A tyrosine on one of the target's helices, with a second tyrosine beside it and an arginine a turn away, is the most distinctive residue of this binding site. The target is a DUF4329 domain-containing protein from Rhodobacterales, and the starting design was a 68-residue minibinder with three helices.

Target sequence: MRSILALLLVLAHPALAQHKKPEHAAAYYALREIQQRSVEESREYCGFIGYDSAGVLRTTPASPGTLASCTIKPAPRDWTVVASYHSHGGWTEQYDDEVPSPTDMYSDINSQTNGYVGTPGGRIWFFDWQRRVAVQLCGLGCLYQDPIFTTRGSRSVRDRYAFEQLLNRFGE

Starting binder sequence: MKETESDIKFFEDLVDDAREYAEEGGSLEANSEIFEELYAFLDFARYSDDSDDEEAFQAFLSALSRLQ

Here is the predicted structure of the unmutated complex.
């Protein structure tokens, strides 16, 4: 007697998103704290999200980056790191900063952690490294928006992307 | 312009989504007291002039973490 009952698992339902809600909230709080500074200084800021030894969800203080990069300082050794966050700095028409980049997503996959991105337009992205899907948690103006941001000068942005769709958007 | 209003909107949308997920998964009743906690917290944050953001946020995270 052989029964295959695995076909019901194909749903792109956010079935795993429920346990991610604390992580989403922590990411919002961390990004909100650094977003205006990131825009005003035209530089990325970045950090980790993890559970400390007592099981409390925390974020590291943000590290300052450059215009287009950020190296996250190591989290405390007794944390279980589950995600990283970073901001994309100020708005410029020369970069496609309203979505996660291939570099962002590859870093998340290689580190086996989820990724959160705050954009110059004030969006927040959640990249699920296991499912390889980027989802817009909130749209334009959710975070502080660069005053010079304009939708006329930016490419259209969908509510979600598969990893391969974002690679294609960047010509990769 | 008002980051406090934006904060409440983000967290309220997050709780609403969690409630919808629980409803679809049949766990709404199991989480009913936690949802009451979460919505009471949002109401307090919306109408309080002088809340302690860090302590309040940790309580909110704790309640979120108990959802099934």
């Amino acid at each position: 007697m052989r029964s295959i009952l695995a076909l019901l698992l194909v749903l792109a339902h956010p079935a795993l998103a429920q346990h991610k809600k604390p992580e989403h909230a922590a990411a919002y709080y961390a990004l909100r704290e650094i977003q205006q500074r990131s825009v005003e200084e035209s530089r990325e800021y970045c950090g980790f999200i993890g559970y400390d030894s007592a099981g409390v969800l925390r974020t590291t203080p943000a590290s300052p980056g450059t215009l287009a990069s950020c190296t996250i300082k190591p989290a405390p050794r007794d944390w279980t790191v589950v995600a990283s966050y970073h901001s994309h700095g100020g708005w410029t028409e020369q970069y496609d900063d309203e979505v996660p980049s291939p570099t962002d997503m590859y870093s998340d996959i290689n580190s086996q952690t989820n990724g959160y991105v705050g954009t110059p337009g004030g969006r927040i992205w959640f990249f699920d490294w296991q499912r390889r899907v980027a989802v817009q948690l909130c749209g334009l103006g959710c975070l502080y928006q660069d005053p010079i941001f304009t939708t006329r000068g930016s490419r259209s942005v969908r509510d979600r992307y598969a990893f391969e769709q974002l690679l294609n958007r960047f010509g990769e | 312009m008002k980051e406090t209003e934006s904060d409440i909107k983000f967290f309220e949308d997050l709780v609403d989504d969690a409630r919808e997920y629980a409803e679809e998964g049949g766990s709404l009743e199991a989480n009913s007291e936690i949802f009451e906690e979460l919505y009471a917290f949002l109401d307090f944050a919306r109408y309080s002039d002088d809340s302690d953001d860090e302590e309040a946020f940790q309580a909110f995270l704790s309640a979120l973490s108990r959802l099934q």

Nothing was measured in a laboratory: all structures were computed, and each effect was judged from those predictions. Every candidate carried one mutation in the binder and was compared with the baseline, meaning the best design up to that point.

The first candidate, L61F, enlarged a leucine in the binder's third helix that rested against the target's Pro22. After L61F, the binder was predicted to hold on to the target far more loosely than the baseline did. The model could no longer place it with confidence, so no new contacts could be read. The rigid ring may have needed more room than this spot offered.

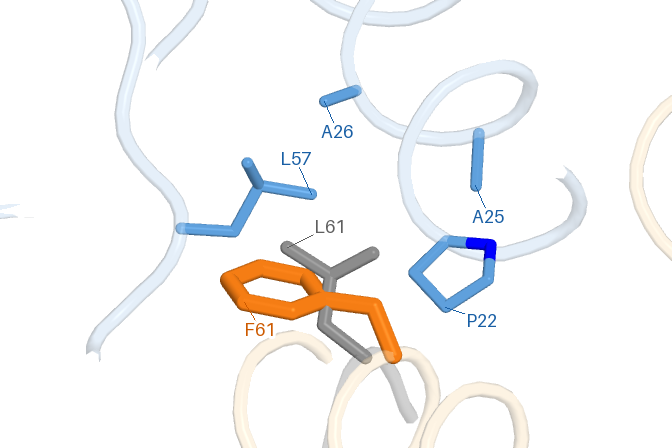
L61F overlaid on the baseline's pose, with the old side chain in gray, the new one in orange, and target residues Pro22, Ala25, Ala26 and Leu57 in blue. These views use one predicted model apiece and draw its polar contacts as dashes; the description keeps to bonds found in a majority of the models.

F10V replaced a phenylalanine in the first helix that lay against the target's Tyr28 and Cys138. Next to the baseline, this variant was predicted to bind much worse. No reliable bound arrangement emerged. Valine is hydrophobic too, but was probably too short to span the space between the target's helix and the strand bearing Cys138.

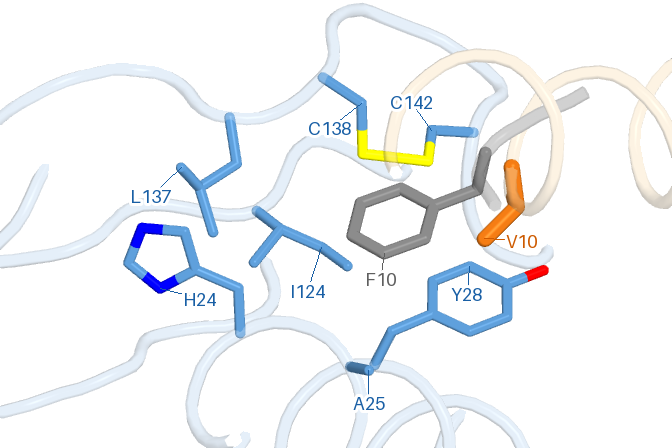
F10V overlaid on the baseline's pose, among target residues including His24, Tyr28 and Cys138.

L14S put serine in place of a first-helix leucine that nestled among the target's Lys21, His24 and Ala25. When it was introduced, computed binding declined sharply. The binder's placement became uncertain, plausibly because a small polar group could not cover the surface that leucine had buried.

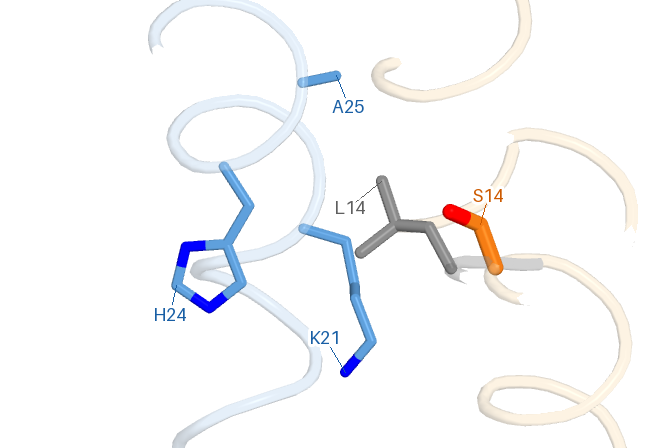
L14S overlaid on the baseline's pose, with target residues Lys21, His24 and Ala25.

G25S changed a glycine late in the first helix that had no consistent contact with the target. Given this mutation, the model expected greatly improved binding, and the candidate became the baseline. Serine made no lasting contact either, so the contacts did not explain the gain. One possibility is that it steadied the backbone, which glycine leaves unusually flexible.

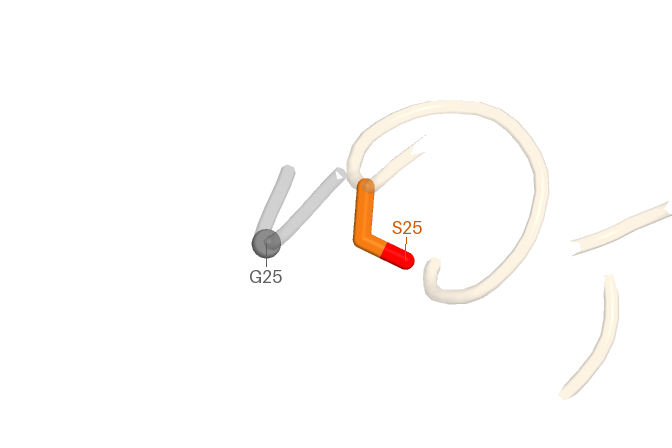
G25S, with no target residue near enough to be drawn.

On this new baseline, Y21T removed a first-helix ring that leaned on the target's Gln18. The binder's modelled hold became far looser. Threonine still touched Gln18, so the loss was not a simple matter of a missing partner. Its side chain branches next to the backbone, which suits helices poorly and may have unsettled this one.

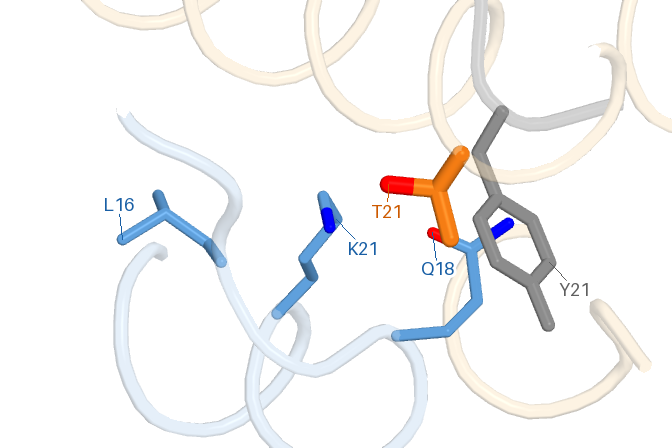
Y21T beside target residues Leu16, Gln18 and Lys21.

E54P altered a glutamate near the start of the third helix that only grazed the target's Tyr29. The variant was predicted to bind better than the baseline, and the mutation was kept. Proline also just grazed Tyr29, but the binder's Asp52 gained a hydrogen bond to that tyrosine and a salt bridge to the target's Arg32. The binder's Ser6 gained a hydrogen bond to the backbone of target Cys142, while its Phe11 lost contact with target Ala25. Proline often fits a helix's first turn, and here it may have helped position the preceding loop, which carries Asp52.

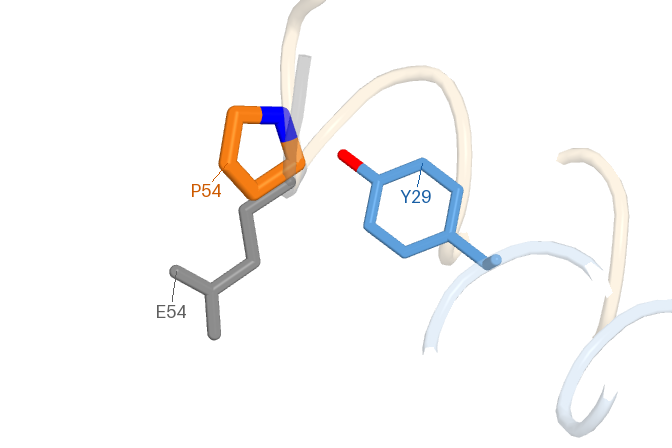
E54P beside the target's Tyr29.

A40D placed a negative charge on the second helix, where alanine had no regular contact with the target. With it in the baseline, predicted binding held steady, and the mutation was not adopted. Aspartate found no partner on the target and presumably faced solvent.

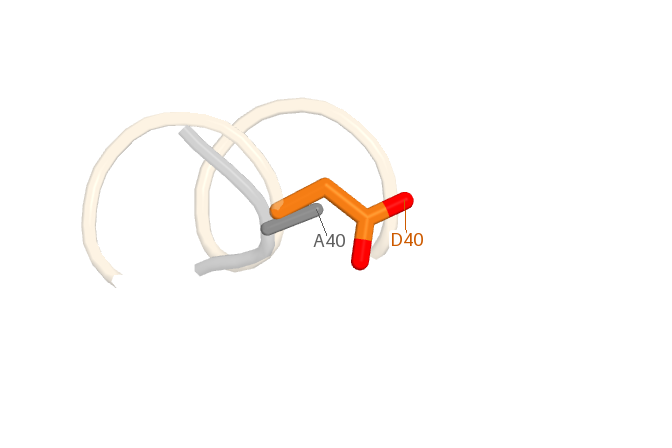
A40D, with no target residue within drawing distance.

E3Y exchanged a glutamate in the binder's opening loop, salt-bridged to the target's Arg32, for tyrosine. The model expected improved binding, so E3Y joined G25S and E54P in the baseline. The new ring lay against the target's Tyr29 and Arg32. An aromatic face can pair well with both, and the lost salt bridge may have been cheap to give up because the binder's Asp7 and Asp52 already met that arginine's charge.

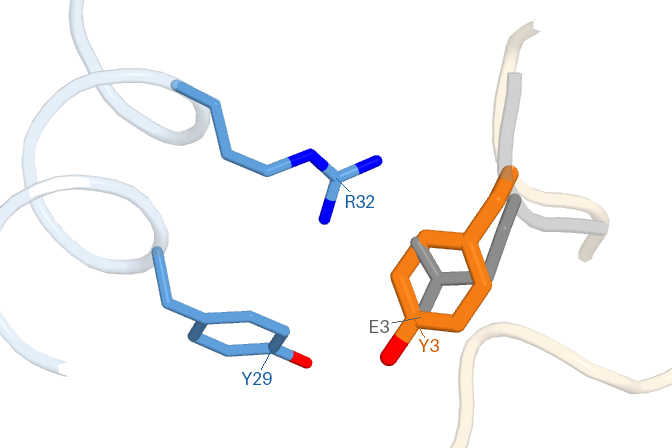
E3Y with target residues Tyr29 and Arg32.

F10A cut the ring that touched the target's Tyr28 and Cys138 back to a methyl group. Afterward, the binder was predicted to hold on far more loosely than the baseline. As with valine, the model found no dependable way to dock it. Alanine favors helices, so the two results together pointed to the missing ring as the likely cause.

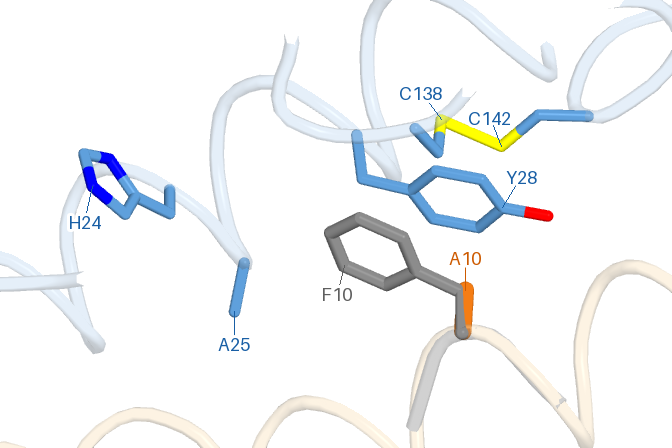
F10A overlaid on the baseline's pose, with target residues including Tyr28, Cys138 and Cys142.

E24L made a first-helix glutamate hydrophobic at a position with no settled target contact. Compared with the baseline, the variant bound equally well in the model and was set aside. Leucine formed no persistent contact, suggesting that it had nothing to bury itself against.

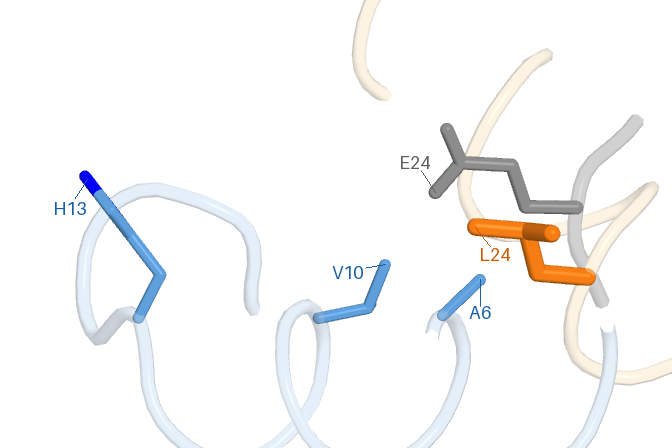
E24L with target residues Ala6, Val10 and His13.

S6W put tryptophan where a first-helix serine hydrogen-bonded to the backbone of the target's Cys142. When it was introduced, predicted binding declined. Tryptophan hydrogen-bonded to the backbone of target Gly141 instead and pressed against both Gly141 and Cys142. Its bulk may have strained the fit beside this loop, a reminder that added contact need not mean a better interface.

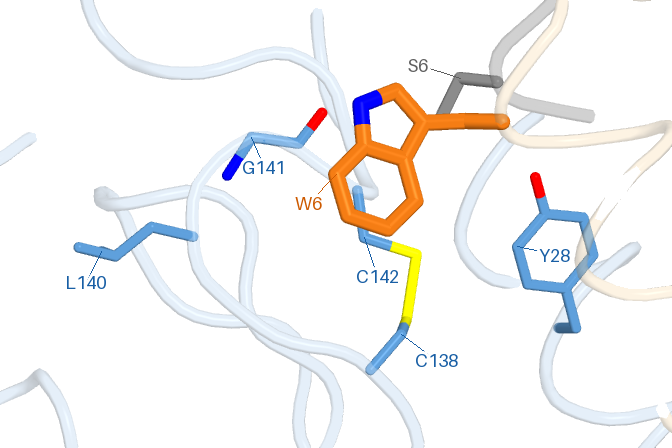
S6W with target residues Tyr28, Cys138, Leu140, Gly141 and Cys142.

E24T swapped the binder's unengaged Glu24 for threonine. Given this change, the model expected unaltered binding, and the baseline stood. Threonine brushed the target's His13, and the binder's Tyr21 picked up contact with target Ala15, but these peripheral touches apparently added little.

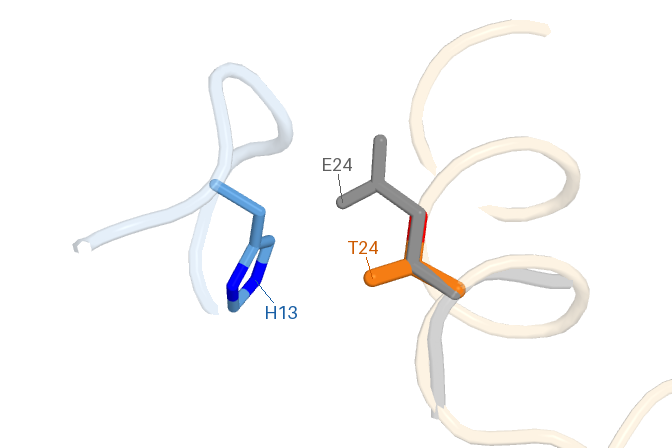
E24T near the target's His13.

Y21A trimmed the binder tyrosine resting on the target's Gln18 to alanine. The binder was then predicted to hold on about as tightly as the baseline, which was retained. Alanine scarcely reached Gln18, and the binder's Asp17 lost its packing and salt bridge with target Lys21. The ring therefore seemed dispensable. This supported the idea that Y21T had suffered from threonine's own shape at this point in the helix, although the two were tested on different baselines.

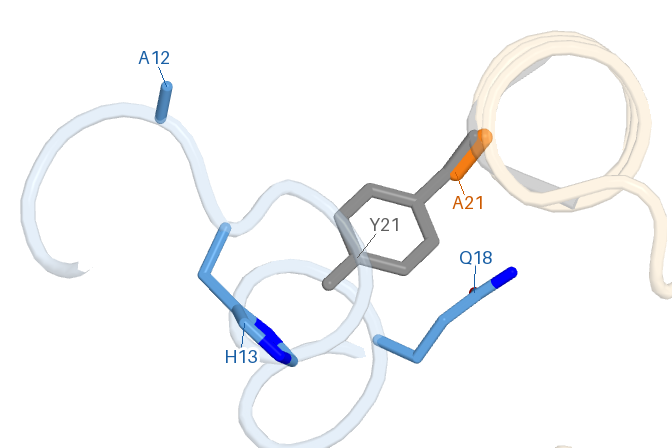
Y21A with target residues Ala12, His13 and Gln18.

L14Q introduced a polar amide in place of the leucine that now sat against the target's Lys21 and Ala25. Next to the baseline, the variant was computed to bind worse. Glutamine only skimmed the target's Lys21 and His24. Taken with L14S, this suggested a need for nonpolar bulk, with glutamine's longer chain perhaps making it a less damaging substitute than serine.

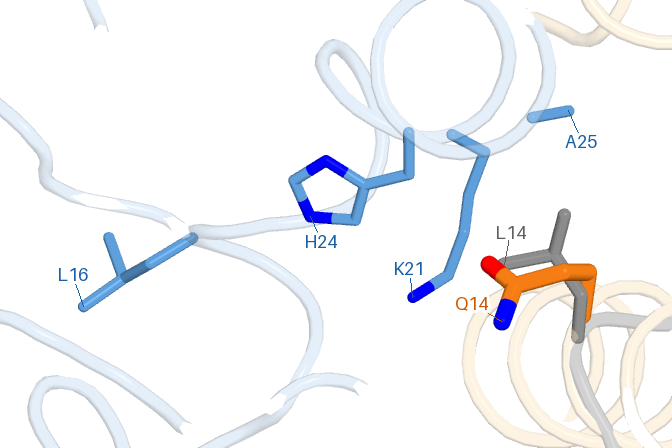
L14Q with target residues Leu16, Lys21, His24 and Ala25.

D7M replaced a first-helix aspartate that lay against the target's Tyr28 and Arg32, hydrogen-bonding to the former and salt-bridging to the latter. With methionine in its place, modelled binding held steady, and the mutation was not carried forward. Methionine contacted the target's Tyr28, Tyr29 and Arg32. Elsewhere, the binder's Phe10 reached target His24 and Leu137, and its Tyr21 reached target Pro14. In exchange, the binder's Tyr3, Ser6 and Phe11 lost their respective contacts with target Arg32, Cys142 and Tyr28. The new packing seems to have roughly paid for what was lost.

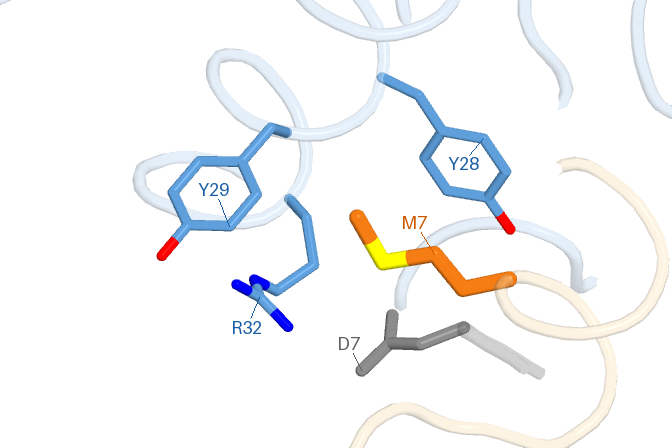
D7M with target residues Tyr28, Tyr29 and Arg32.

F57I changed a third-helix phenylalanine that covered the target's Ala25, Ala26 and Tyr29. Here the model expected greatly diminished binding. Isoleucine kept only the contact with Tyr29, and the binder's Leu61 came away from target Pro22. Alanines leave a low patch on a helix surface, and the shorter, branched side chain probably could not reach into it as the ring had.

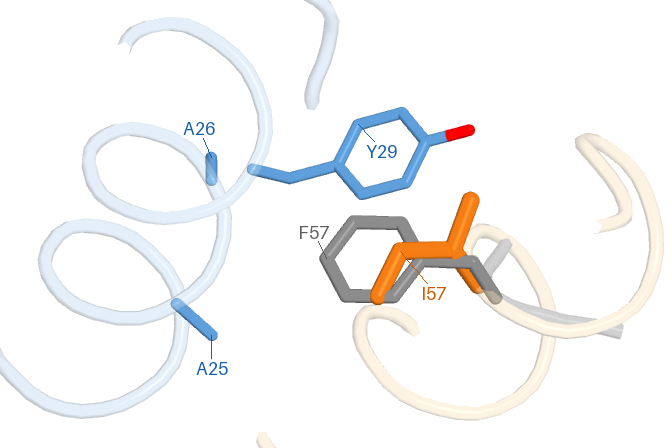
F57I with target residues Ala25, Ala26 and Tyr29.

E24G removed the side chain of the binder's Glu24, which had no stable partner on the target. After this mutation, the predicted hold was about as tight as before, and the baseline was kept. Glycine made no regular contact, though the binder's Tyr21 again met target Ala15. Extra flexibility appeared tolerable at this position.

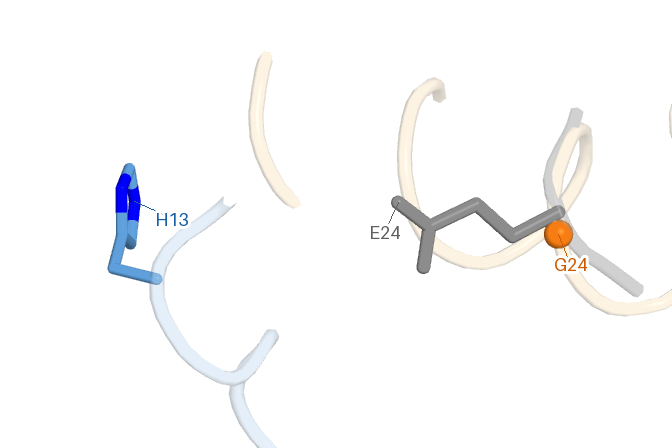
E24G near the target's His13.

E24A put helix-favoring alanine in place of the same unpaired glutamate. The variant and the baseline were predicted to bind equally well, so glutamate stayed. Alanine did not engage the target either. Similar results for leucine, threonine, glycine and alanine implied that this position lay outside the working interface.

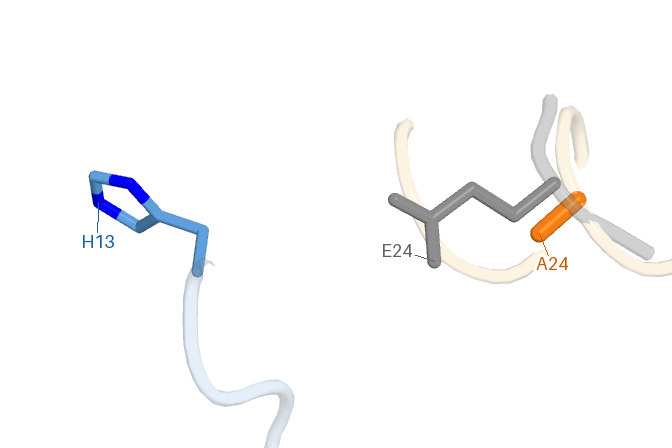
E24A near the target's His13.

F57N substituted a small polar residue for the ring lying over the target's Ala25, Ala26 and Tyr29. When it entered the baseline, computed binding declined. Asparagine touched and hydrogen-bonded to Tyr29 but left the alanines. The binder's Phe11, Phe60 and Leu61 also gathered against that tyrosine, while its Asp52 lost the hydrogen bond there and its Tyr3 parted from target Tyr29 and Arg32. This rearrangement may have softened the loss relative to isoleucine, but neither substitute covered the alanine patch.

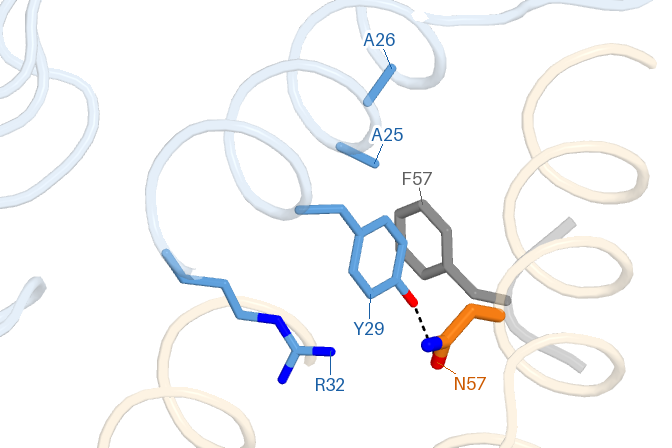
F57N with target residues Ala25, Ala26, Tyr29 and Arg32.

The best design overall combined G25S, E54P and E3Y. It was predicted to bind far better than the starting design, and its interface was modelled with confidence.

Final binder sequence: MKYTESDIKFFEDLVDDAREYAEESGSLEANSEIFEELYAFLDFARYSDDSDDPEAFQAFLSALSRLQ

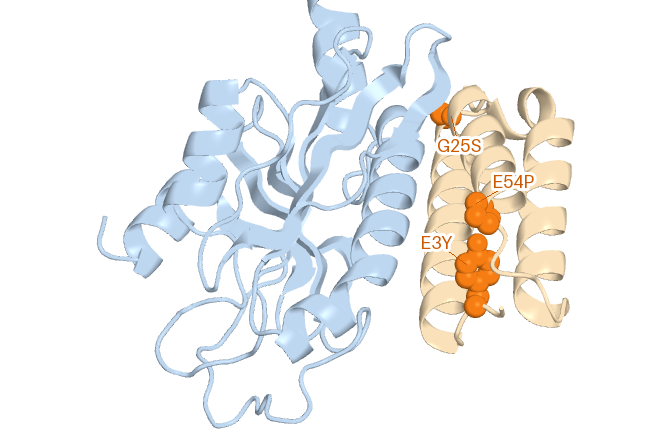
The whole final complex, with the target in pale blue, the binder in pale orange, and the side chains from E3Y, G25S and E54P as orange spheres.

Taken together, the predictions favored a binder that covered the target helix from Lys21 to Tyr29 with well-fitted hydrophobic side chains. On the binder, that meant an aromatic ring at position 10 against target Tyr28 and Cys138, and another at 57 over target Ala25, Ala26 and Tyr29. It also meant leucines at 14, beside target Lys21 and Ala25, and at 61, beside target Pro22. Around the target's Tyr29 and Arg32, the predictions favored a binder tyrosine at 3, accompanied by aspartate at 52 and either aspartate or methionine at 7. Serine at 25 and proline at 54 were preferred despite making little or no contact, possibly for their effects on the binder's backbone.

The changes to avoid, according to the model, were smaller side chains at binder positions 10 and 57, polar ones at 14, phenylalanine at 61, tryptophan at 6 and threonine at 21. Binder positions 24 and 40 accepted the substitutions tried, but offered no predicted gain in binding.